# Supplementary Note: Predicted Effects of Fv Swaps at a Glutamate-Edged Site on IscA

A glutamate at the end of a helix, just before a loop, is the most distinctive feature of this site: a negative charge beside a greasy patch. The target is the Fe-S cluster assembly iron-binding protein IscA from *Nocardioides*, and the sequence shown may be only one domain of it. The binder is an antibody Fv. All structures and all binding effects described here are computed; none is measured.

Target sequence: MLALTDNATEIVNKLTEEVPGISALRIATEPDGESLSVSPAEAAAPDDVVLEQDGATIYVDQPASEFLSDKILDGGVDEEGNIQFALGQQA

Starting Fv, heavy then light chain: VH: EVQLVESGGGLVQPGGSLRLSCAASGFSFDLFIMSWVRQAPGKGLEWVASISRGGTPTDYADSVKGRFTISADTSKNTAYLQMNSLRAEDTAVYYCARFLKLFGMLYLWGQGTLVTVSS VL: DIQMTQSPSSLSASVGDRVTITCRASQDFSTPVAWYQQKPGKAPKLLIYSNTTLFSGVPSRFSGSGSGTDFTLTISSLQPEDFATYYCQQYYGGTVTFGQGTKVEIK

In silico complex, binder last:
Amino acid sequence: MLALTDNATEIVNKLTEEVPGISALRIATEPDGESLSVSPAEAAAPDDVVLEQDGATIYVDQPASEFLSDKILDGGVDEEGNIQFALGQQA
Amino acid sequence: EVQLVESGGGLVQPGGSLRLSCAASGFSFDLFIMSWVRQAPGKGLEWVASISRGGTPTDYADSVKGRFTISADTSKNTAYLQMNSLRAEDTAVYYCARFLKLFGMLYLWGQGTLVTVSS
Amino acid sequence: DIQMTQSPSSLSASVGDRVTITCRASQDFSTPVAWYQQKPGKAPKLLIYSNTTLFSGVPSRFSGSGSGTDFTLTISSLQPEDFATYYCQQYYGGTVTFGQGTKVEIK
């Protein structure tokens, strides 16, 4: 199952606290079937996998959930103050 | 409830200075970009400046570079726009807004403060 | 040099009409486009972001489409409260750029 770093959970929690209508981030497979997207979400889609960690909620579509099963989501804020996400491998 | 409130607008003569404030409530100032966007009477929207997490300016529009300075006081959750060497073309309503680069959007706007630069 | 050109600059339409507003970027910046509604005397409101995603509370009659250099905002059935000016916006290279606006008037 996808895991989050402490940085990523803090960022998700701040987003859901500040931005109206966002309760979670959603990770989904792009139409090309080869890449992933991150978008805000109010609710899970019917078949989404729900991940909850330290108050942060992530919804993941079925194809993405299989790809992400051994991954860790990290987050950070760059020098310009912009939010960035990256994937790594779980140990 | 998350809110942005601008203040500091008014009437000023050409060559003068004015300092605008944008007070933020209901969220931490230090995670998201604060931007100033202006609108001259009867005209469209023009981005002016942005400031990053921790108070570092990210950029300025060419039209204001060297004359305007954006800054922040994170202890007060407030961003500032110091406007020097004001010109008649700087007359506008000035909005502050929160920019979320991840989704490319200005999702929260204040109500604006009017700056009039007139002889 | 980012430029966003909206078309038309203004239009008049009847309640119930389908309205289409286009926005063309000067080049393919491969960054998301957002759309805003502004009513006279009010601050802009976010309608659509990431080209196609409706912001919270926005009626489903609004939709966005497009990619590359050409983007479209559609109002499927114009309502009296949709009288406003609409702006597209893109972010690239540290700057935020708006289209010049499209004024929608309702008879």
């Amino acid at each position: 199952m996808l895991a989050l770093t402490d940085n990523a959970t803090e960022i998700v929690n701040k987003l859901t606290e500040e931005v109206p209508g966002i309760s979670a981030l959603r990770i989904a497979t792009e139409p090309d079937g080869e890449s992933l997207s991150v978008s805000p979400a109010e609710a899970a889609a019917p078949d989404d996998v729900v991940l909850e960690q330290d108050g942060a909620t992530i919804y993941v579509d079925q194809p993405a959930s299989e790809f992400l099963s051994d991954k860790i989501l990290d987050g950070g804020v760059d020098e310009e103050g912009n939010i960035q996400f990256a994937l790594g491998q779980q140990a | 409830e998350v809110q942005l409130v601008e203040s500091g607008g008014g009437l000023v003569q050409p060559g003068g200075s004015l300092r605008l404030s944008c007070a933020a409530s209901g969220f931490s100032f230090d995670l998201f970009i604060m931007s100033w966007v202006r609108q001259a009477p009867g005209k469209g929207l023009e981005w002016v400046a942005s400031i990053s997490r921790g108070g570092t300016p990210t950029d300025y529009a060419d039209s204001v570079k060297g004359r305007f300075t954006i800054s922040a006081d994170t202890s007060k959750n407030t961003a500032y726009l110091q406007m020097n060497s004001l010109r008649a073309e700087d007359t506008a309503v000035y909005y502050c807004a929160r920019f979320l680069k991840l989704f490319g959007m200005l999702y929260l706007w204040g109500q604006g403060t009017l700056v009039t630069v007139s002889s | 040099d980012i430029q966003m050109t909206q078309s038309p600059s203004s239009l008049s339409a009847s309640v119930g009409d389908r309205v289409t507003i286009t926005c063309r970027a000067s080049q393919d910046f491969s960054t998301p486009v957002a759309w805003y509604q502004q009513k006279p005397g009010k601050a802009p409101k976010l309608l659509i972001y990431s080209n196609t995603t409706l912001f919270s509370g926005v009626p489903s009659r609004f939709s966005g489409s497009g990619s590359g250099t050409d983007f479209t905002l559609t109002i499927s059935s114009l309502q009296p409260e949709d009288f406003a000016t609409y702006y597209c916006q893109q972010y690239y290279g540290g700057t935020v750029t708006f289209g010049q606006g499209t004024k929608v008037e309702i008879k």

Numbering runs sequentially along each chain as shown, not by an antibody scheme. Binder residues carry the prefix H: or L:, and target residues carry none.

The glutamate is Glu18. In the starting model, H:Arg98 forms a salt bridge with it, H:Tyr107 hydrogen-bonds to it, and H:Phe27 and H:Phe32 lie against it. H:Phe32 also meets Leu15 and Ile83, and H:Leu100 covers Leu15. H:Leu102 reaches Phe85, while H:Phe103 sits on Ser39 and Pro40. At the other edge, H:Lys101 forms a salt bridge with Glu80. This design is the first "current lead", and each mutant is compared with the lead of its moment.

## H:Leu31Pro + H:Tyr107Asn + L:Tyr91Phe

This triple mutant is predicted to weaken binding, so the lead is unchanged. In the lead, H:Leu31 (CDR-H1) rests on Lys14, H:Tyr107 (CDR-H3) hydrogen-bonds to Glu18 and also covers Val19, and L:Tyr91 (CDR-L3) only grazes Glu80. The mutant's modelled pose is too uncertain to give new contacts. Losing the tyrosine ring beside Glu18 and Val19 may contribute, but the three swaps cannot be separated.

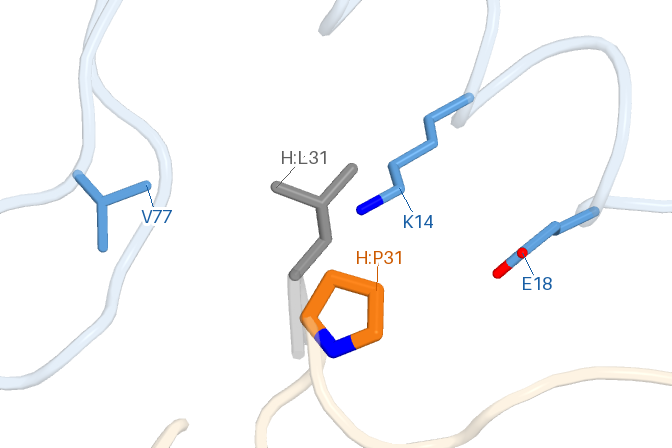
Close-up of H:Leu31Pro near target Lys14, Glu18 and Val77, with the old side chain gray, the new one orange and target residues blue. In every panel, a dashed line is a polar contact in that particular model; the discussion ignores those that don't recur across predictions.

## H:Ser52Ala + H:Gly54Thr + H:Tyr107Asp

Predicted affinity is lower for this mutant, and none of its swaps is kept. H:Ser52 (CDR-H2) touches Glu80 in the lead, H:Gly54 has no steady contact, and H:Tyr107 engages Glu18 and Val19. The replacement contacts cannot be read with confidence. Aspartate at 107 would put a negative charge near Glu18, a plausible source of repulsion, though the other two swaps may also matter.

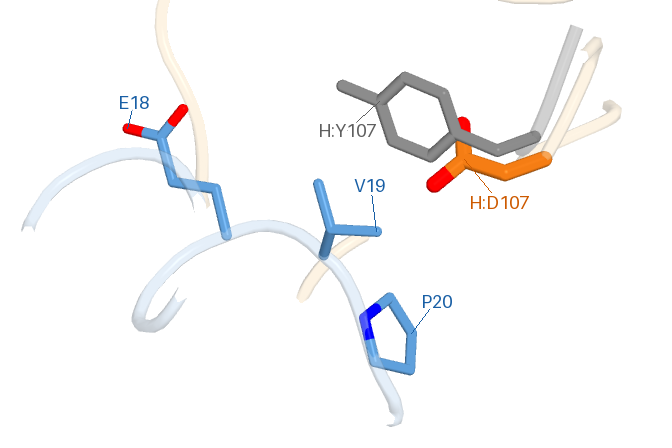
Close-up of H:Tyr107Asp near target Glu18, Val19 and Pro20.

## H:Arg98Lys + H:Tyr107Gln

The double mutant scores below the current lead, which stays in place. Both positions are in CDR-H3 and both address Glu18, H:Arg98 through a salt bridge and H:Tyr107 through a hydrogen bond and packing. Lysine keeps the positive charge and glutamine stays polar, but glutamine has no aromatic ring to cover Val19. That loss may be part of the answer; the uncertain pose leaves the share of each swap open.

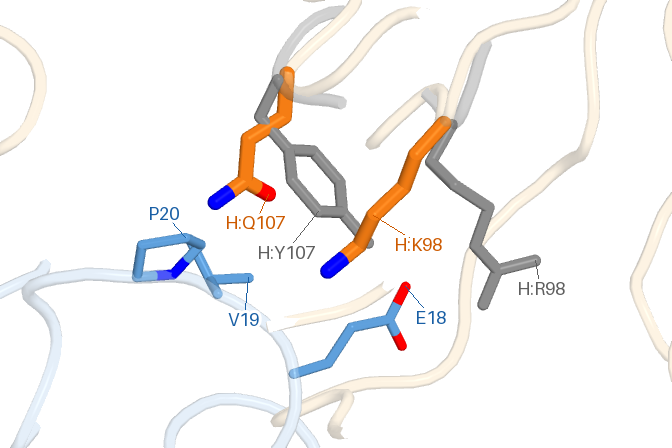
Close-up of H:Tyr107Gln and H:Arg98Lys, laid onto the earlier design's pose, near target Glu18, Val19 and Pro20.

## H:Leu31Phe + H:Phe32Leu + H:Arg98Asn

This mutant is expected to be a weaker binder, and the lead carries on without it. The two CDR-H1 swaps exchange a leucine that touches Lys14 with a phenylalanine that covers Leu15, Glu18 and Ile83. The third replaces the arginine paired with Glu18. Asparagine has no charge to sustain that salt bridge, which probably costs something, but no reliable new contacts exist to separate this from the CDR-H1 changes.

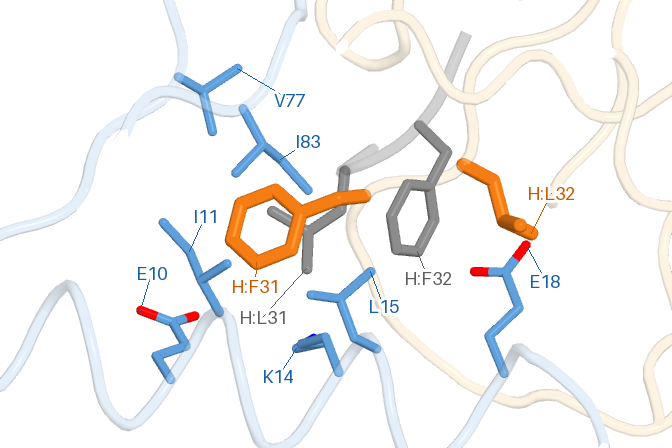
Close-up of H:Leu31Phe and H:Phe32Leu, laid onto the earlier design's pose, near target Glu10, Ile11, Lys14, Leu15, Glu18, Val77 and Ile83.

## H:Phe32Tyr + H:Ser52Thr

Together these swaps are predicted to be deleterious, and neither is adopted. H:Phe32 presents a bare ring to Leu15, Glu18 and Ile83, while H:Ser52 sits against Glu80. Tyrosine keeps the ring but adds a hydroxyl, and threonine adds a methyl group. A hydroxyl may be unwelcome near the greasy Leu15 and Ile83. The mutant's own contacts are unresolved, so threonine could equally be involved.

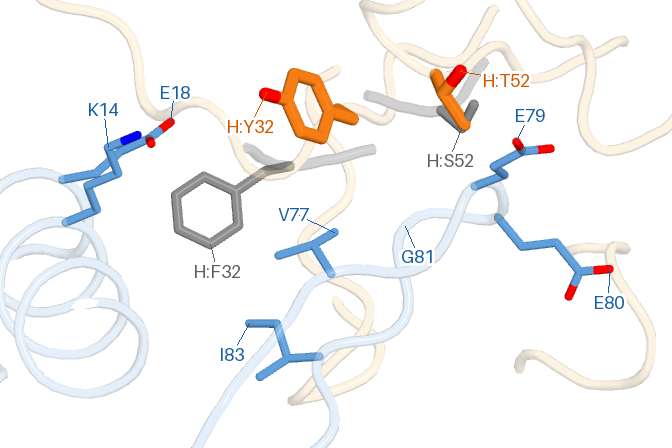
Close-up of H:Phe32Tyr and H:Ser52Thr near target Lys14, Glu18, Val77, Glu79, Glu80, Gly81 and Ile83.

## H:Arg53His + H:Phe103Tyr

Binding is predicted to weaken with this pair, so both original residues remain. H:Arg53 (CDR-H2) lies along Val77, and H:Phe103 (CDR-H3) covers Ser39 and Pro40. Histidine is shorter than arginine and may cover less of Val77; tyrosine adds a polar group to the other ring. The model does not place the new side chains firmly enough to say which change matters.

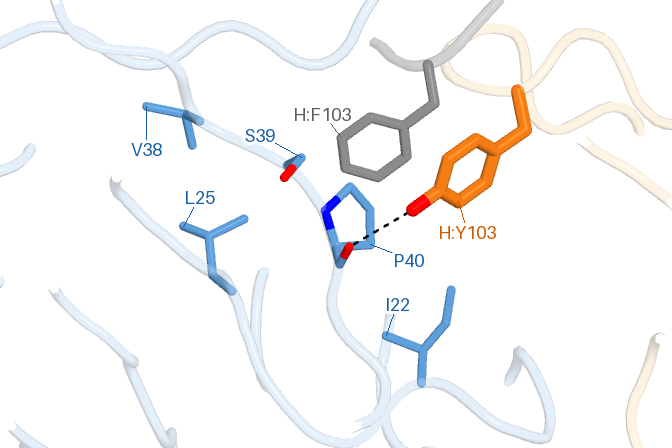
Close-up of H:Phe103Tyr near target Ile22, Leu25, Val38, Ser39 and Pro40.

## H:Leu100Phe + H:Leu102Trp + L:Tyr49Phe

The current lead outscores this triple mutant and is retained. H:Leu100 covers Leu15, H:Leu102 covers Phe85, and the light-chain framework residue L:Tyr49 rests on Pro40. Two of the swaps exchange leucine for a larger aromatic side chain; the third only removes a hydroxyl. The added bulk may fit poorly, but with no dependable pose this remains a guess about the set, not about any one residue.

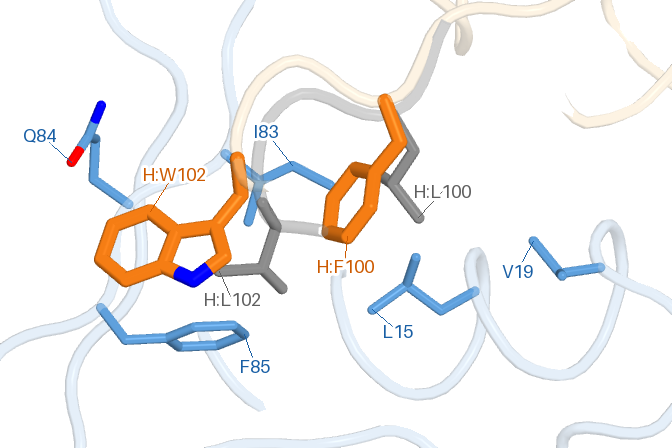
Close-up of H:Leu102Trp and H:Leu100Phe, laid onto the earlier design's pose, near target Leu15, Val19, Ile83, Gln84 and Phe85.

## H:Ser52Ala + H:Leu100Asp

Predicted affinity is lower here too, and the lead does not change. H:Ser52 touches Glu80, whereas H:Leu100 places a greasy side chain on Leu15. Aspartate would bring a charged group to that nonpolar contact, which is poor chemistry for it and a likely contributor. No trustworthy contacts are available for the mutant, and the pair does not show what alanine at 52 does alone.

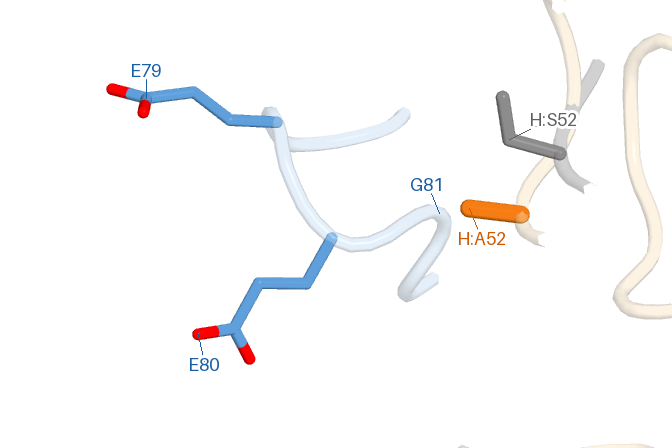
Close-up of H:Ser52Ala near target Glu79, Glu80 and Gly81.

## H:Phe27Leu + L:Thr53Val

This double mutant is predicted to strengthen binding and becomes the current lead, carrying both swaps forward. H:Phe27 (CDR-H1) touches Glu18; H:Leu27 touches both Glu17 and Glu18. L:Thr53 (CDR-L2) has no steady target contact, and neither does L:Val53. The wider contact of the smaller leucine may help, but the light-chain swap has not been tested apart from it.

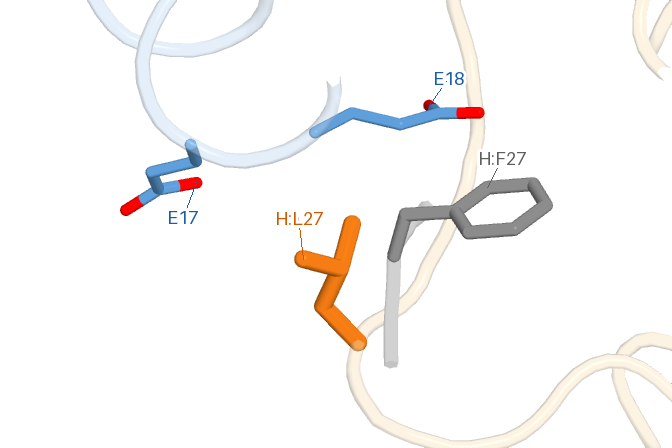
Close-up of H:Phe27Leu near target Glu17 and Glu18.

## H:Phe29His + L:Gly94Asn

The mutant is expected to be a far stronger binder, and both swaps enter the lead. H:Phe29 (CDR-H1) barely meets Glu18. H:His29 packs against Lys14 and Glu17 and hydrogen-bonds to Glu17, while its own backbone hydrogen-bonds to Glu18. L:Gly94 (CDR-L3) makes no steady contact, but L:Asn94 hydrogen-bonds to Glu80.

Elsewhere, H:Phe32 gains Val19, and the H:Lys101 side chain gains a hydrogen bond to the backbone of Glu80. Polar side chains that can hydrogen-bond plausibly suit these glutamates, though the large gain belongs to the pair.

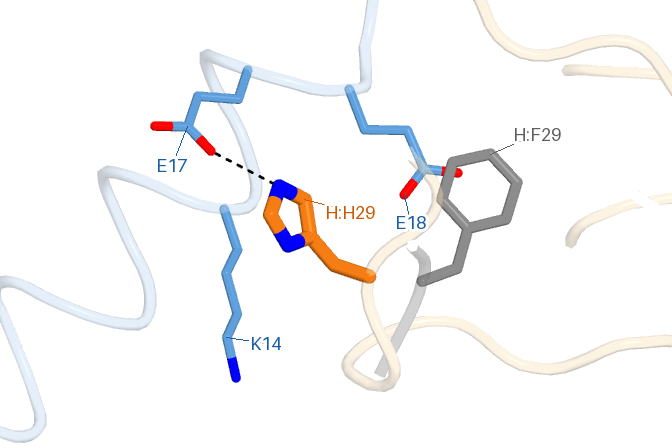
Close-up of H:Phe29His near target Lys14, Glu17 and Glu18.

## H:Leu100Asn

This single swap is predicted to weaken binding greatly, and the lead keeps leucine. H:Leu100 packs firmly on Leu15; H:Asn100 has only marginal contact with Leu15 and Ile83. The likely reason is polarity: asparagine offers an amide where the neighboring target side chains are greasy. Because nothing else is changed, the predicted loss belongs to this position.

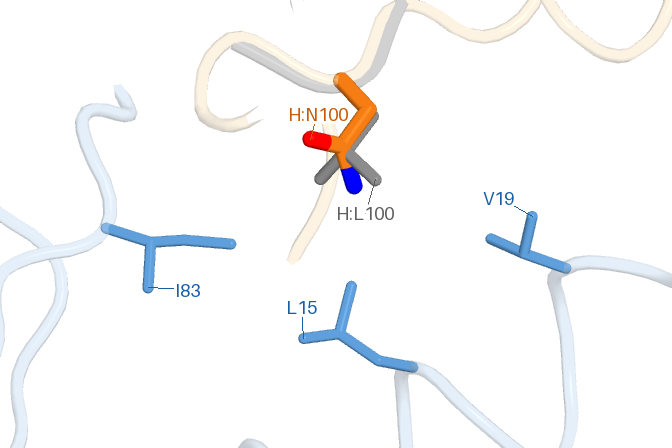
Close-up of H:Leu100Asn near target Leu15, Val19 and Ile83.

## L:Asn94Arg

With arginine at this position, the mutant scores below the current lead, so asparagine stays. The hydrogen bond from L:Asn94 to Glu80 gives way to a salt bridge from L:Arg94 to the same residue. Opposite charges do pair, yet other contacts vanish: the H:Ser52 side chain's hydrogen bond to the backbone of Glu79, and the packing of H:Phe103 on Leu25. Those losses may outweigh the new salt bridge.

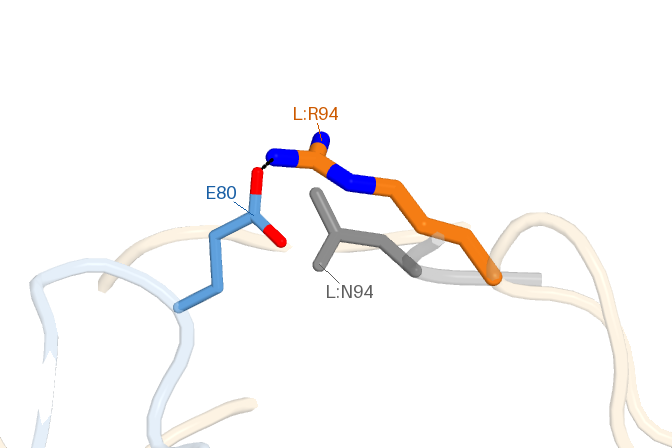
Close-up of L:Asn94Arg near target Glu80.

## H:Leu100Val

Predicted affinity is much lower for this single swap, and it is set aside. H:Val100 stays greasy but only brushes Leu15 and Val19. H:Arg98 gains packing on Glu18 and H:Tyr107 gains Pro20. Against that, H:Leu27 and H:His29 lose their packing on Glu17, and the backbone hydrogen bond from H:His29 to Glu18 disappears. Valine is smaller than leucine, so it probably fills the space over Leu15 less well.

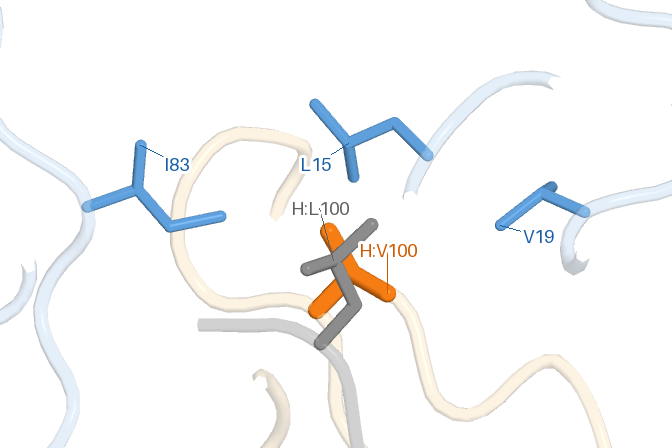
Close-up of H:Leu100Val near target Leu15, Val19 and Ile83.

## H:Ser52Ala

Made alone on the current lead, this swap is predicted to be beneficial, and alanine is carried forward. H:Ser52 packs on Glu80 and its side chain hydrogen-bonds to the backbone of Glu79. H:Ala52 keeps the packing but loses the hydrogen bond. The contacts therefore do not explain the gain. One possibility is that alanine avoids the cost of burying a polar hydroxyl.

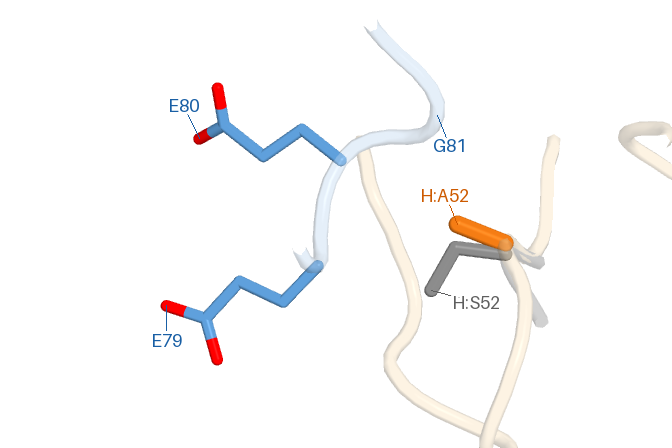
Close-up of H:Ser52Ala near target Glu79, Glu80 and Gly81.

## H:Leu31Ile + H:Pro57Ser + H:Gly104Pro

The triple mutant scores above the lead and replaces it, with all three swaps retained. H:Leu31 packs on Ile11, Lys14, Leu15, Val77 and Ile83; H:Ile31 keeps all but Ile11. H:Pro57 (CDR-H2) has no steady contact, whereas H:Ser57 packs on Glu80. Position 104 (CDR-H3) has none before or after.

H:Phe32 gains Lys14, and H:Arg53 gains Glu79 along with a side-chain hydrogen bond to the backbone of Val77. H:Ile33 loses Gly81 and H:Thr58 loses Glu80. The new arginine contacts may help, but the predicted gain cannot be assigned to one swap.

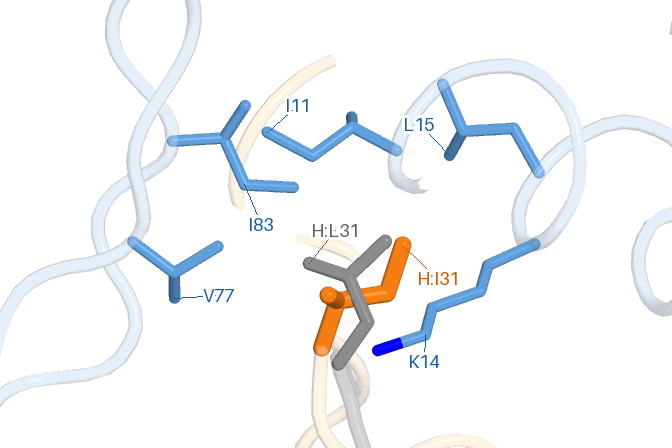
Close-up of H:Leu31Ile near target Ile11, Lys14, Leu15, Val77 and Ile83.

## H:Arg98Tyr

This mutant is expected to be a weaker binder, and arginine remains in the lead. The salt bridge from H:Arg98 to Glu18 is replaced by slight contact from H:Tyr98. H:Leu27 also loses Glu17, H:His29 loses its backbone hydrogen bond to Glu18, and H:Phe32 loses Lys14. Tyrosine carries no positive charge to pair with Glu18, which is the simplest explanation for the predicted loss.

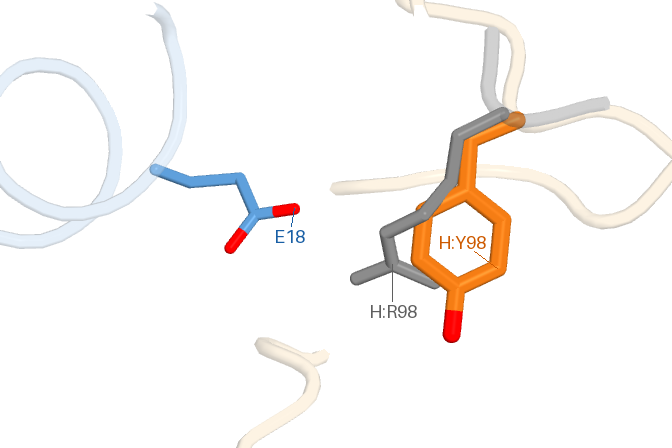
Close-up of H:Arg98Tyr near target Glu18.

## The final design

The best design is the lead that combines H:Phe27Leu, H:Phe29His, H:Leu31Ile, H:Ser52Ala, H:Pro57Ser, H:Gly104Pro, L:Thr53Val and L:Gly94Asn. Its predicted affinity is far higher than that of the starting Fv, and its interface is modelled with confidence.

Final Fv, heavy then light chain: VH: EVQLVESGGGLVQPGGSLRLSCAASGLSHDIFIMSWVRQAPGKGLEWVASIARGGTSTDYADSVKGRFTISADTSKNTAYLQMNSLRAEDTAVYYCARFLKLFPMLYLWGQGTLVTVSS VL: DIQMTQSPSSLSASVGDRVTITCRASQDFSTPVAWYQQKPGKAPKLLIYSNTVLFSGVPSRFSGSGSGTDFTLTISSLQPEDFATYYCQQYYGNTVTFGQGTKVEIK

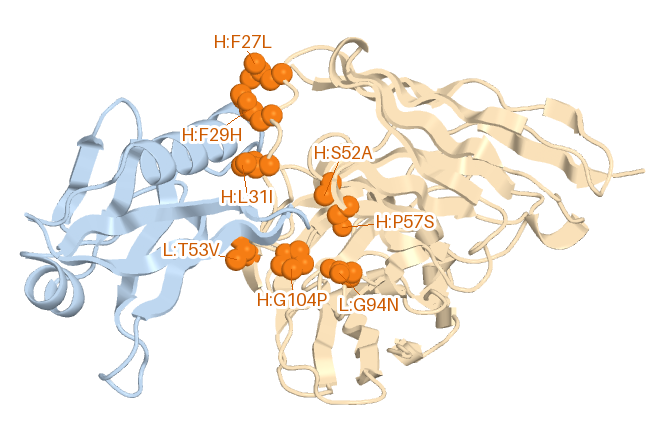
The whole final complex, with the target pale blue, the binder pale orange and side chains that differ from the start shown as orange spheres.

## What this target wants from a binder

The predictions favor a greasy center with charged and polar groups around it. Position H:100 is the clearest case: leucine suits Leu15, while asparagine and valine, each tested alone, are predicted to cost a great deal. Phenylalanine and aspartate appear there only in losing combinations. H:Phe32, H:Leu102 and H:Phe103 complete the greasy surface, and their replacements also lose only in company, so those lessons are softer.

At Glu18, the predictions favor a positive charge from H:Arg98. Tyrosine alone is predicted to weaken binding there; lysine and asparagine are tested only with other swaps. H:Tyr107 adds a ring and a hydrogen bond, and no combination that replaces it is favored. Histidine at H:29 suits Lys14, Glu17 and Glu18 in the model, but its large predicted benefit is shared with L:Gly94Asn.

Near Glu79 and Glu80, small H:Ala52 is favored over serine in the improved lead, even at the price of a hydrogen bond. L:Asn94 is favored over arginine, so a stronger charge is not automatically better, although its bond to Glu80 is absent from the final interface. H:Lys101 and H:Arg53 reach this edge with long, positively charged side chains. Isoleucine at H:31 is compatible with the best prediction, but its own effect is unresolved.

The main things to avoid are polar or undersized side chains over Leu15, and loss of the positive charge facing Glu18.